Q: The target is an acetyltransferase-like isoleucine patch superfamily enzyme from Bacteroidota.

Target sequence: MKNRFKQRMILIRNRWGLSNSVQRCRESTVSITGNLIGTTVRVRGRSTVIIPRGSRVRDAQILVQGNDNRLEFGPGVKFTGTIELFGDGNTLRIGKDTKIAGANFIVHGGTKVEVGPACYISTQVDVRTTDSHSILDSDGIRINPDNDVYIGEHVWLGRMVSVLKGARINAGSMIGTMSLVTGTIPANVIAAGVPARPIRAGISWTKDKPGRDV

Starting minibinder: GDEELVKSFPNFFNDNESVKTQLEKIRFLLKRAMELLKDGMDPDVVHRLAQVIHKQMMKVLEKLSEEFAKPFEELMDMLEELLEKINEAQQ

Structure prediction before any mutation:
């Protein structure tokens, strides 16, 4: 009897994310007052993690390793995915009311990722300030340095979008499914492609469900 | 507010009470959590209440006798129903 019930209770726990893990060291500053659902947070080193009330972090893995790193959510952020800050002096800031359905953030090399408020970031999105490994020229000099990423307010990233080091997506823009962003996207455009380029200007978008009347 | 409610739920349980009393409290709180959800409480807050209830059910299970097997199984059914409704509201 007890073994069967224990198995069922464990399956319930796992299916619905009723267990979380937050591991930190003495030197870290960790303020998590948001709702964690099936989420692991590991903070190793003198770094800061702030996930405020009104935020939800679901089915996520967050690793912050090193000193002087900062991970900060604004209120009302909804996040699913993976966050990795490695090394010293990295920053990831996600603005108020941004919803991220499934994204991997990789922030290395003392770089910054800023995501503005009221964004919608779909699933299987990749945002990185680094290529993770070095590409060397014939003299052994690295030619692919890490660089910041900026995503402005009210940006919509479609499914499977990749945002690479040095990219800047200005406010109000929409990036089409499966696009690769390596440079600057102007405000209020639709951009798409590999690499992404503006294909229509002067647009706005809304999260409202589509209907026949526009 | 809602954070105060979440912090108060664990104080509702007393591990020194009988298994029967602890199961009755779990049933009451499952019903209350469902009412709160239907009345429009933030489903993320109700999810945190469900976490507290699940944790308590795991504790009671360790000392559960055969006479309480059917009542406990009913509570597991109720918990799953609550979690399904929470998930629907979170969509």
């Amino acid at each position: 009897m007890k073994n069967r019930f224990k198995q069922r209770m464990i399956l319930i726990r796992n299916r619905w994310g009723l267990s979380n893990s937050v591991q930190r060291c003495r030197e870290s500053t960790v303020s998590i007052t948001g709702n964690l659902i099936g989420t692991t947070v590991r903070v190793r080193g003198r770094s800061t993690v702030i996930i405020p009330r009104g935020s939800r972090v679901r089915d996520a893995q967050i690793l912050v390793q090193g000193n002087d790193n900062r991970l900060e959510f604004g209120p009302g952020v909804k996040f699913t995915g993976t966050i990795e800050l490695f090394g010293d002096g990295n920053t990831l800031r996600i603005g108020k009311d941004t919803k991220i359905a499934g994204a991997n953030f990789i922030v290395h090399g003392g770089t910054k990722v800023e995501v503005g408020p009221a964004c919608y970031i779909s699933t299987q999105v990749d945002v990185r300030t680094t290529d993770s490994h070095s590409i060397l020229d014939s003299d052994g000099i690295r030619i692919n340095p890490d660089n910041d990423v900026y995503i402005g307010e009210h940006v919509w990233l479609g499914r499977m979008v990749s945002v690479l080091k040095g990219a800047r997506i200005n406010a109000g823009s929409m990036i089409g499914t499966m696009s690769l962003v390596t440079g600057t996207i102007p405000a209020n455009v639709i951009a798409a492609g590999v690499p992404a380029r503006p294909i229509r200007a002067g647009i706005s978008w809304t999260k409202d469900k589509p209907g026949r009347d526009v | 507010g809602d954070e105060e409610l979440v912090k108060s739920f664990p104080n509702f349980f007393n591990d020194n009470e009988s298994v029967k009393t602890q199961l009755e409290k779990i049933r009451f709180l499952l019903k209350r959590a469902m009412e709160l959800l239907k009345d429009g409480m933030d489903p993320d807050v109700v999810h945190r209440l469900a976490q507290v209830i699940h944790k308590q059910m795991m504790k009671v299970l360790e000392k559960l006798s055969e006479e309480f097997a059917k009542p406990f199984e009913e509570l597991m059914d109720m918990l799953e129903e609550l979690l399904e409704k929470i998930n629907e509201a979170q969509q």

All structures and binding outcomes here are computed predictions, not measurements.

What is the expected binding outcome of the binder replacement N87Y? N87, in helix 4, rests against target W16.

A: Improved binding is predicted. Y87 keeps W16 and also reaches target R58, while binder Q90 gains contact with target R56. The larger aromatic ring likely covers more surface, although binder Q51 loses its hydrogen bond to the backbone of target L36. This variant becomes the baseline.

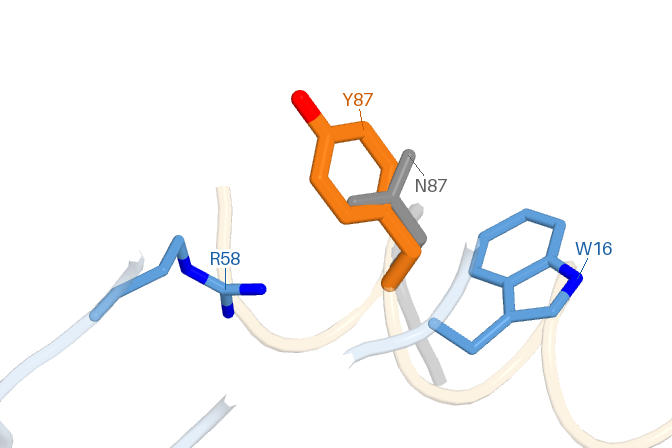
N87Y beside target W16 and R58, with the old side chain gray, the new one orange and target residues blue. Dashes in these pictures mark polar contacts in a single prediction; the text follows the consensus of the predictions, so the two can differ.

Q: Binder Q51, in helix 3, touches target L18. Is Q51K expected to impair binding?

A: No, it is predicted to improve it. K51 keeps L18 and hydrogen-bonds to target N35 and the L36 backbone. Binder D44 and H47 also gain hydrogen bonds to N35, though binder L79 loses target I12. A long, positively charged donor seems to suit this polar patch. Q51K is carried forward.

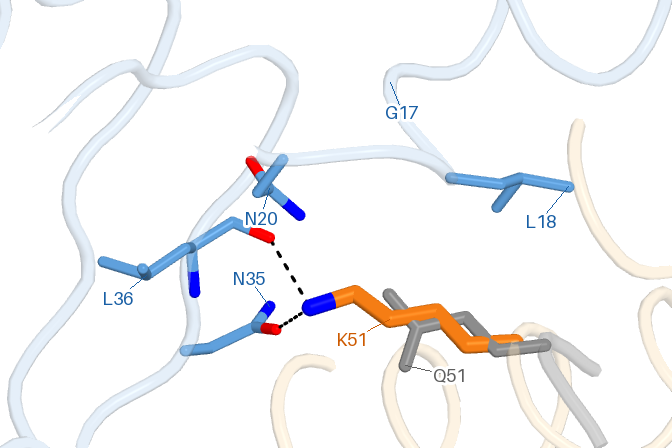
Q51K with target L18, N35 and L36.

Q: Is complex formation favoured or disfavoured by D15P, K38E, E84K and Q90M together? Binder D15 and K38 have no lasting target contacts, E84 lies against target W16, and Q90 touches target R56 and hydrogen-bonds to R58.

A: Favoured, in the prediction. M90 lies against target I37 and R56, while K84 only grazes W16. Binder Y87 gains a hydrogen bond to the W16 backbone, and L79 regains target I12. Methionine's hydrophobic contact may help, but no replacement can be credited alone. All four join the baseline.

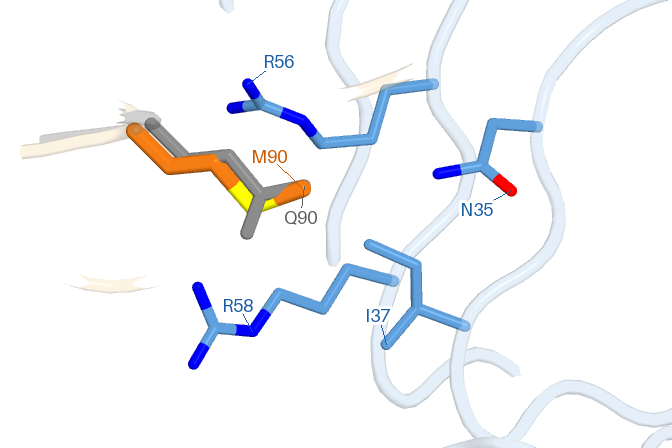
Q90M with target I37, R56 and R58.

Q: Is the variant with E17D, K84E, Y87H and M90Q predicted to bind less well than the baseline? Binder E17 sits outside the interface, K84 grazes target W16, Y87 engages target W16 and R58, and M90 covers target I37 and R56.

A: Yes, less well, as modelled. E84 and Q90 recover their earlier contacts, but position 90 gives up I37. H87 touches W16 without the backbone bond or R58, and binder E73 loses its salt bridge to target R4. Reduced coverage by the end of helix 4 is a plausible cause. The baseline stays.

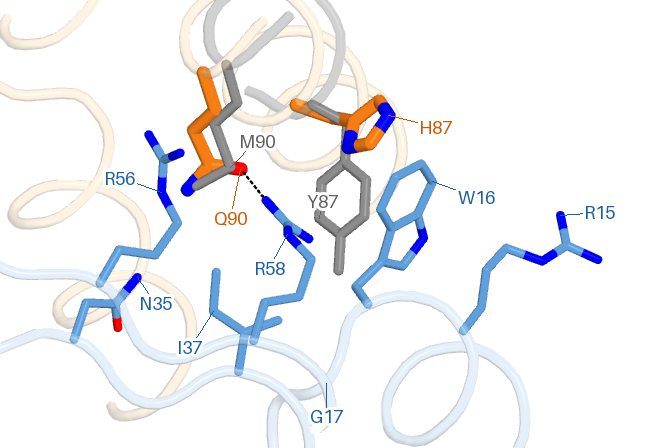
M90Q and Y87H with target W16, I37, R56 and R58.

Q: Tell me whether combining H47Y, K51S, A69G and L79P affects binding. Binder H47 and K51 touch target L18 and hydrogen-bond to N35 and nearby backbone, A69 meets target M1 and F5, and L79 meets target I12.

A: It seems to: predicted binding weakens greatly. No reliable bound arrangement emerges, so the new contacts are unknown. Proline and glycine could destabilise helix 4, and the other replacements could disrupt the bonds around N35. None is kept.

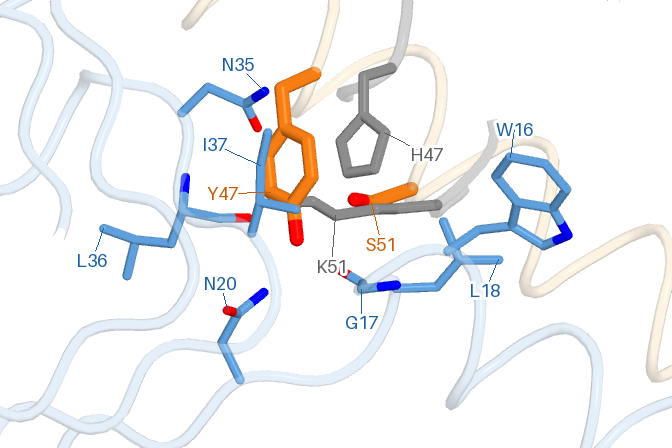
H47Y and K51S overlaid on the earlier design's pose, near target W16, L18, N35 and L36.

Q: What is the expected outcome of E73D, M76L, E80Q and L83V? In binder helix 4, E73 and E80 form salt bridges with target R4 and R8 respectively, M76 nestles against target F5, R8 and M9, and L83 touches target W16 and L18.

A: Much diminished binding is expected. The binder cannot be placed with confidence. Shortening or reshaping these side chains while removing a charge may spoil the fit to the target helix, though the effects cannot be separated. The baseline stands.

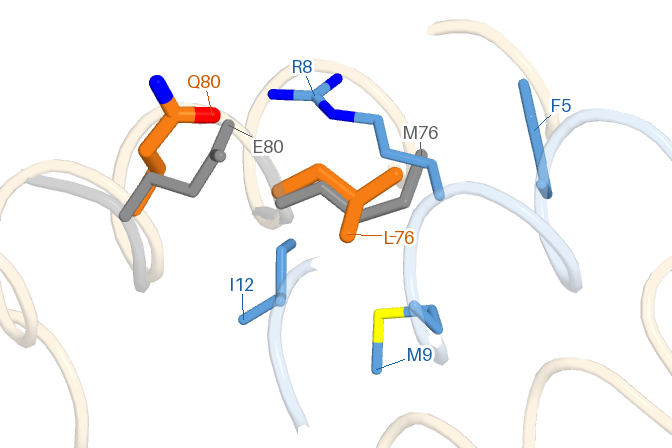
M76L and E80Q overlaid on the earlier design's pose, near target F5, R8, M9 and I12.

Q: Are M58E, L64P, K84T and M90E together expected to impair binding? Binder M58 touches target M9, loop residue L64 touches target M1 and F5, K84 skims target W16, and M90 meets target I37 and R56.

A: Yes, predicted binding is severely impaired. E58 and E90 form salt bridges with target R13 and R58 respectively, but E90 lacks the I37 contact and P64 holds no stable contact. T84 still only skims W16, and binder H47 loses its bond to target N35. The new charge pairs apparently cannot offset the lost contacts, and proline may distort the loop. The variant is dropped.

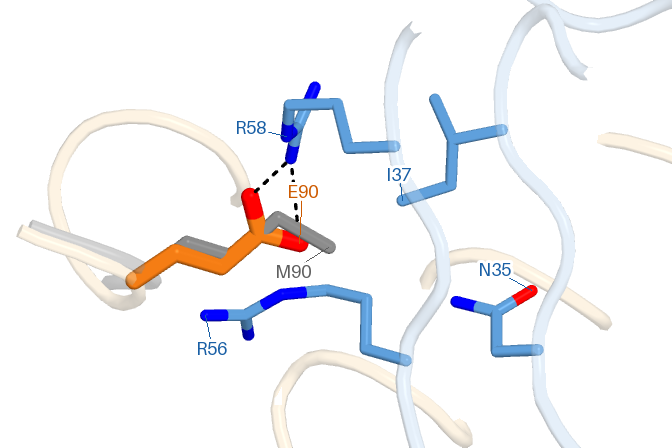
M90E with target I37, R56 and R58.

Q: Is complex formation favoured or disfavoured by H47I alone? Binder H47 lies against target L18 and I37, hydrogen-bonding to N35 and the W16 backbone.

A: Strongly disfavoured, by prediction. I47 retains the nonpolar contacts, but its side chain cannot hydrogen-bond. Binder D44 and K51 also lose side-chain bonds to N35, although D44 gains a salt bridge with target K78. Histidine probably supports a polar network that hydrophobic contact cannot replace. H47 stays.

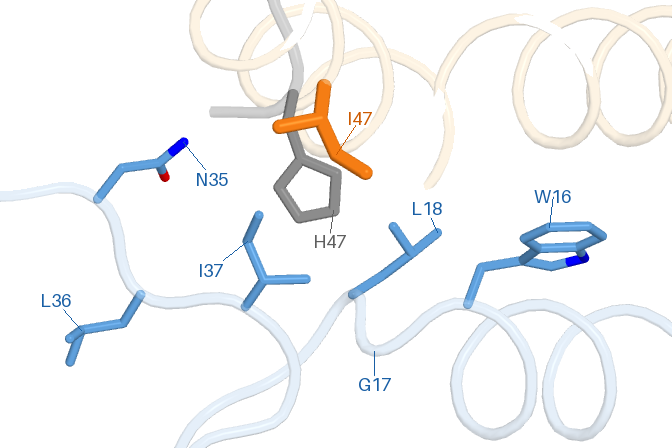
H47I with target W16, L18, N35 and I37.

Q: Is the variant with E3K, H54F, E62R and E73G predicted to bind less well than the baseline? Binder E3 brushes target T33, and H54 touches target M9, R13 and L18, bonding to the M9 backbone. Binder E62 bonds through its backbone to target K2, and E73 meets target R4 and F5.

A: Yes, it is expected to bind less well. K3 sits near the like charge of target R53, F54 keeps its neighbours but loses the hydrogen bond, and G73 loses R4 and F5. R62 preserves the backbone bond. Repulsion and lost polar contacts could both contribute. None is adopted.

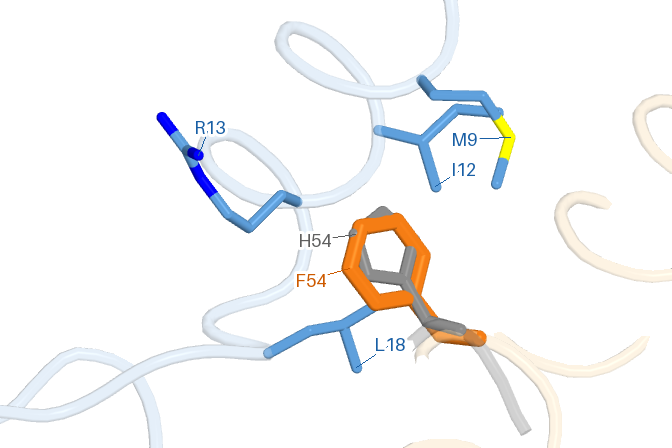
H54F with target M9, R13 and L18.

Q: Tell me whether N11D affects binding. N11, in binder helix 1, has no persistent target contact.

A: It doesn't appear to, in the prediction. D11 makes none either, so the added charge is probably too remote to matter. The baseline keeps N11.

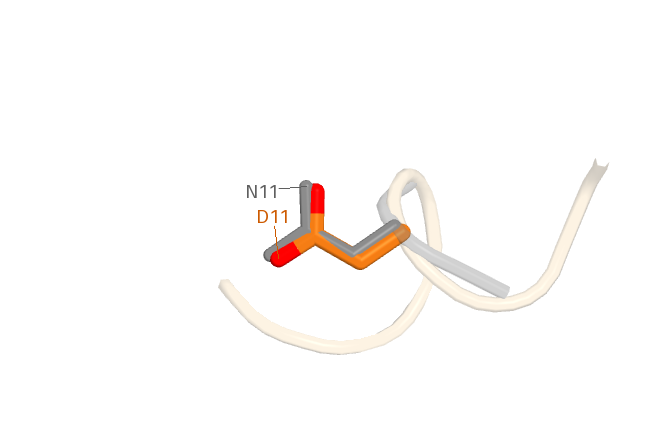
N11D, with no target residue near enough to show.

Q: What is the expected outcome of L64Y, E80Q, K84M and M90Y? Binder L64 touches target M1 and F5, E80 pairs with target R8 and touches I12, K84 grazes target W16, and M90 covers target I37 and R56.

A: Predicted binding is far weaker. Y64 meets target K2 and F5, M84 settles against W16, and Y90 keeps I37 and R56. Q80 trades the R8 salt bridge for a hydrogen bond, and binder D44 loses a bond to target N35. The missing charge or the tyrosines' bulk may matter, but the contacts don't fully explain so large a drop. The baseline is unchanged.

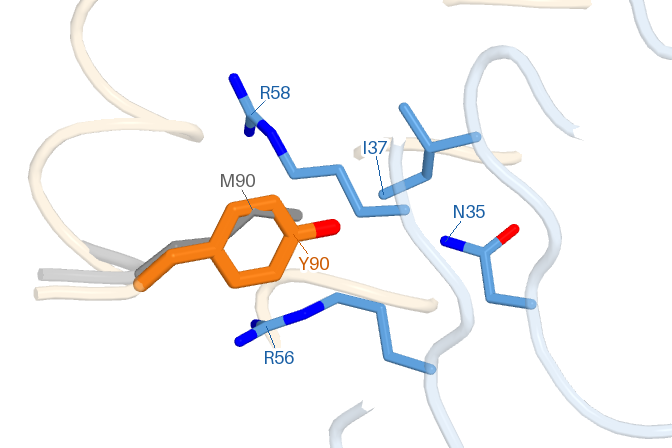
M90Y with target I37, R56 and R58.

Q: Is L49I expected to impair binding? L49 lies in binder helix 3 without consistently touching the target.

A: No; predicted binding is left intact. I49 also stays out of the interface, and the helix seems to tolerate this similar side chain. L49 is retained.

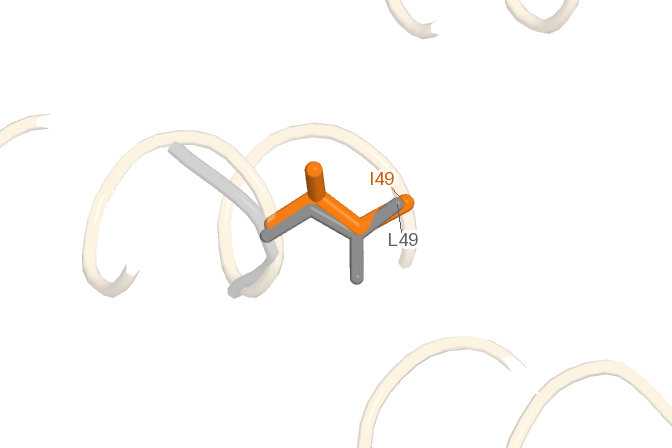
L49I, with no target residue close enough to draw.

Q: Is complex formation favoured or disfavoured by E17D alone? Binder loop residue E17 has no regular partner on the target.

A: Neither; modelled formation is essentially unaffected. D17 finds no partner either, which suggests that the earlier decline involving E17D comes from its companions at 84, 87 and 90. The baseline keeps E17.

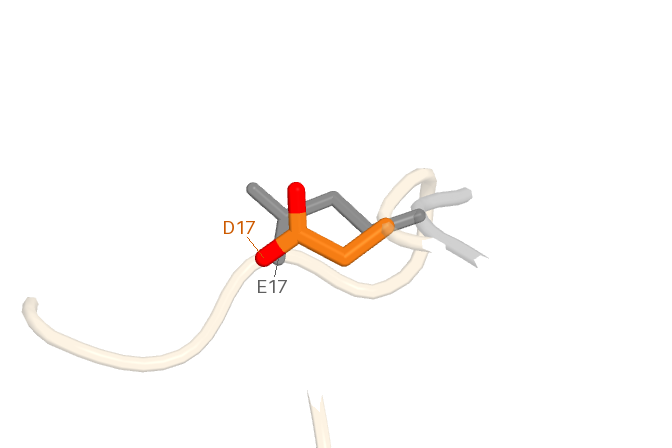
E17D, with no target residue within drawing range.

Q: Binder L64 rests against target M1 and F5. Is the L64F variant predicted to bind less well than the baseline?

A: No, about as well, as computed. F64 touches target K2 and F5, while binder E73 loses target R4 and F5. Either hydrophobic side chain seems able to cover F5, with no net benefit from the ring. L64 stays.

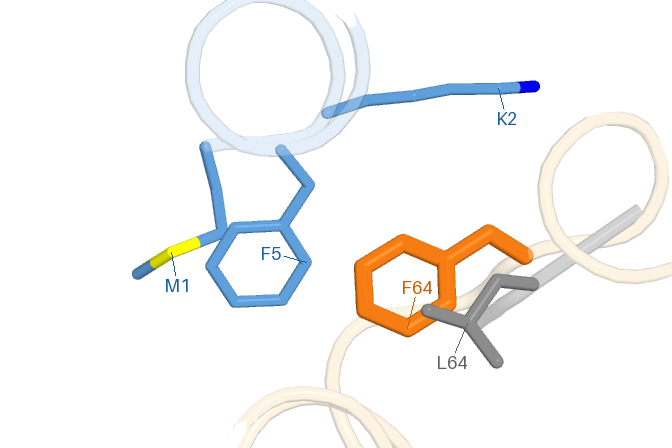
L64F with target M1, K2 and F5.

Q: Tell me whether K51R affects binding. Binder K51 touches target L18 and hydrogen-bonds to N35 and the L36 backbone.

A: It doesn't appear to change predicted binding. R51 bonds to the L18 and L36 backbones, while the N35 bonds from binder positions 51 and 47 disappear. Another long, positive donor seems to serve comparably. K51 remains.

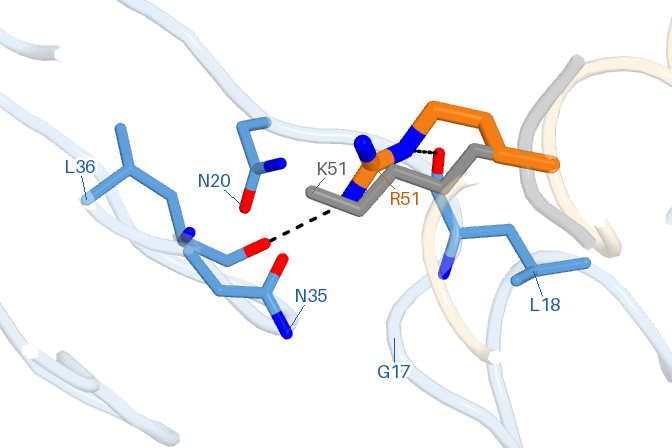
K51R with target L18, N35 and L36.

Q: Which design is best overall?

A: The one carrying D15P, K38E, Q51K, E84K, N87Y and Q90M. It is predicted to bind far better than the start, with a confidently modelled interface.

Final sequence: GDEELVKSFPNFFNPNESVKTQLEKIRFLLKRAMELLEDGMDPDVVHRLAKVIHKQMMKVLEKLSEEFAKPFEELMDMLEELLKKIYEAMQ

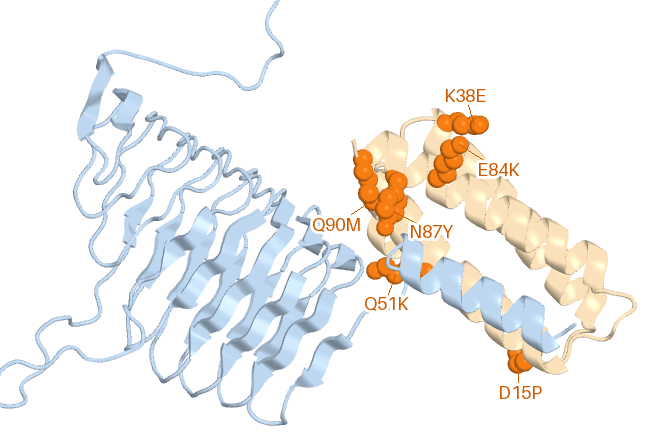
The final complex, with the target pale blue, the binder pale orange and side chains that differ from the start as orange spheres.

Q: What does this target want from a binder?

A: The predictions favour a hydrophobic face on binder helices 3 and 4, bordered by polar partners. Binder M57, M58, L61, F72, M76, L79 and L83 cover target F5, M9, I12, W16 and L18, while acidic binder E73, D77 and E80 meet target R4 and R8. These roles rest on modelled contacts and grouped replacements.

Single replacements give firmer support for histidine at binder position 47 and lysine or arginine at 51, near target N35 and L36, and for tyrosine at 87, against target W16 and R58. Leucine or phenylalanine suits binder position 64. Methionine at 90, histidine at 54 and aspartate at 44 look useful, though none is varied alone.

Above all, the predictions argue against trading the hydrogen bonds of binder H47 for purely nonpolar contact. More tentatively, they favour avoiding proline or glycine at the interface, keeping the negative charge facing target R8, and not sacrificing hydrophobic contacts for extra salt bridges.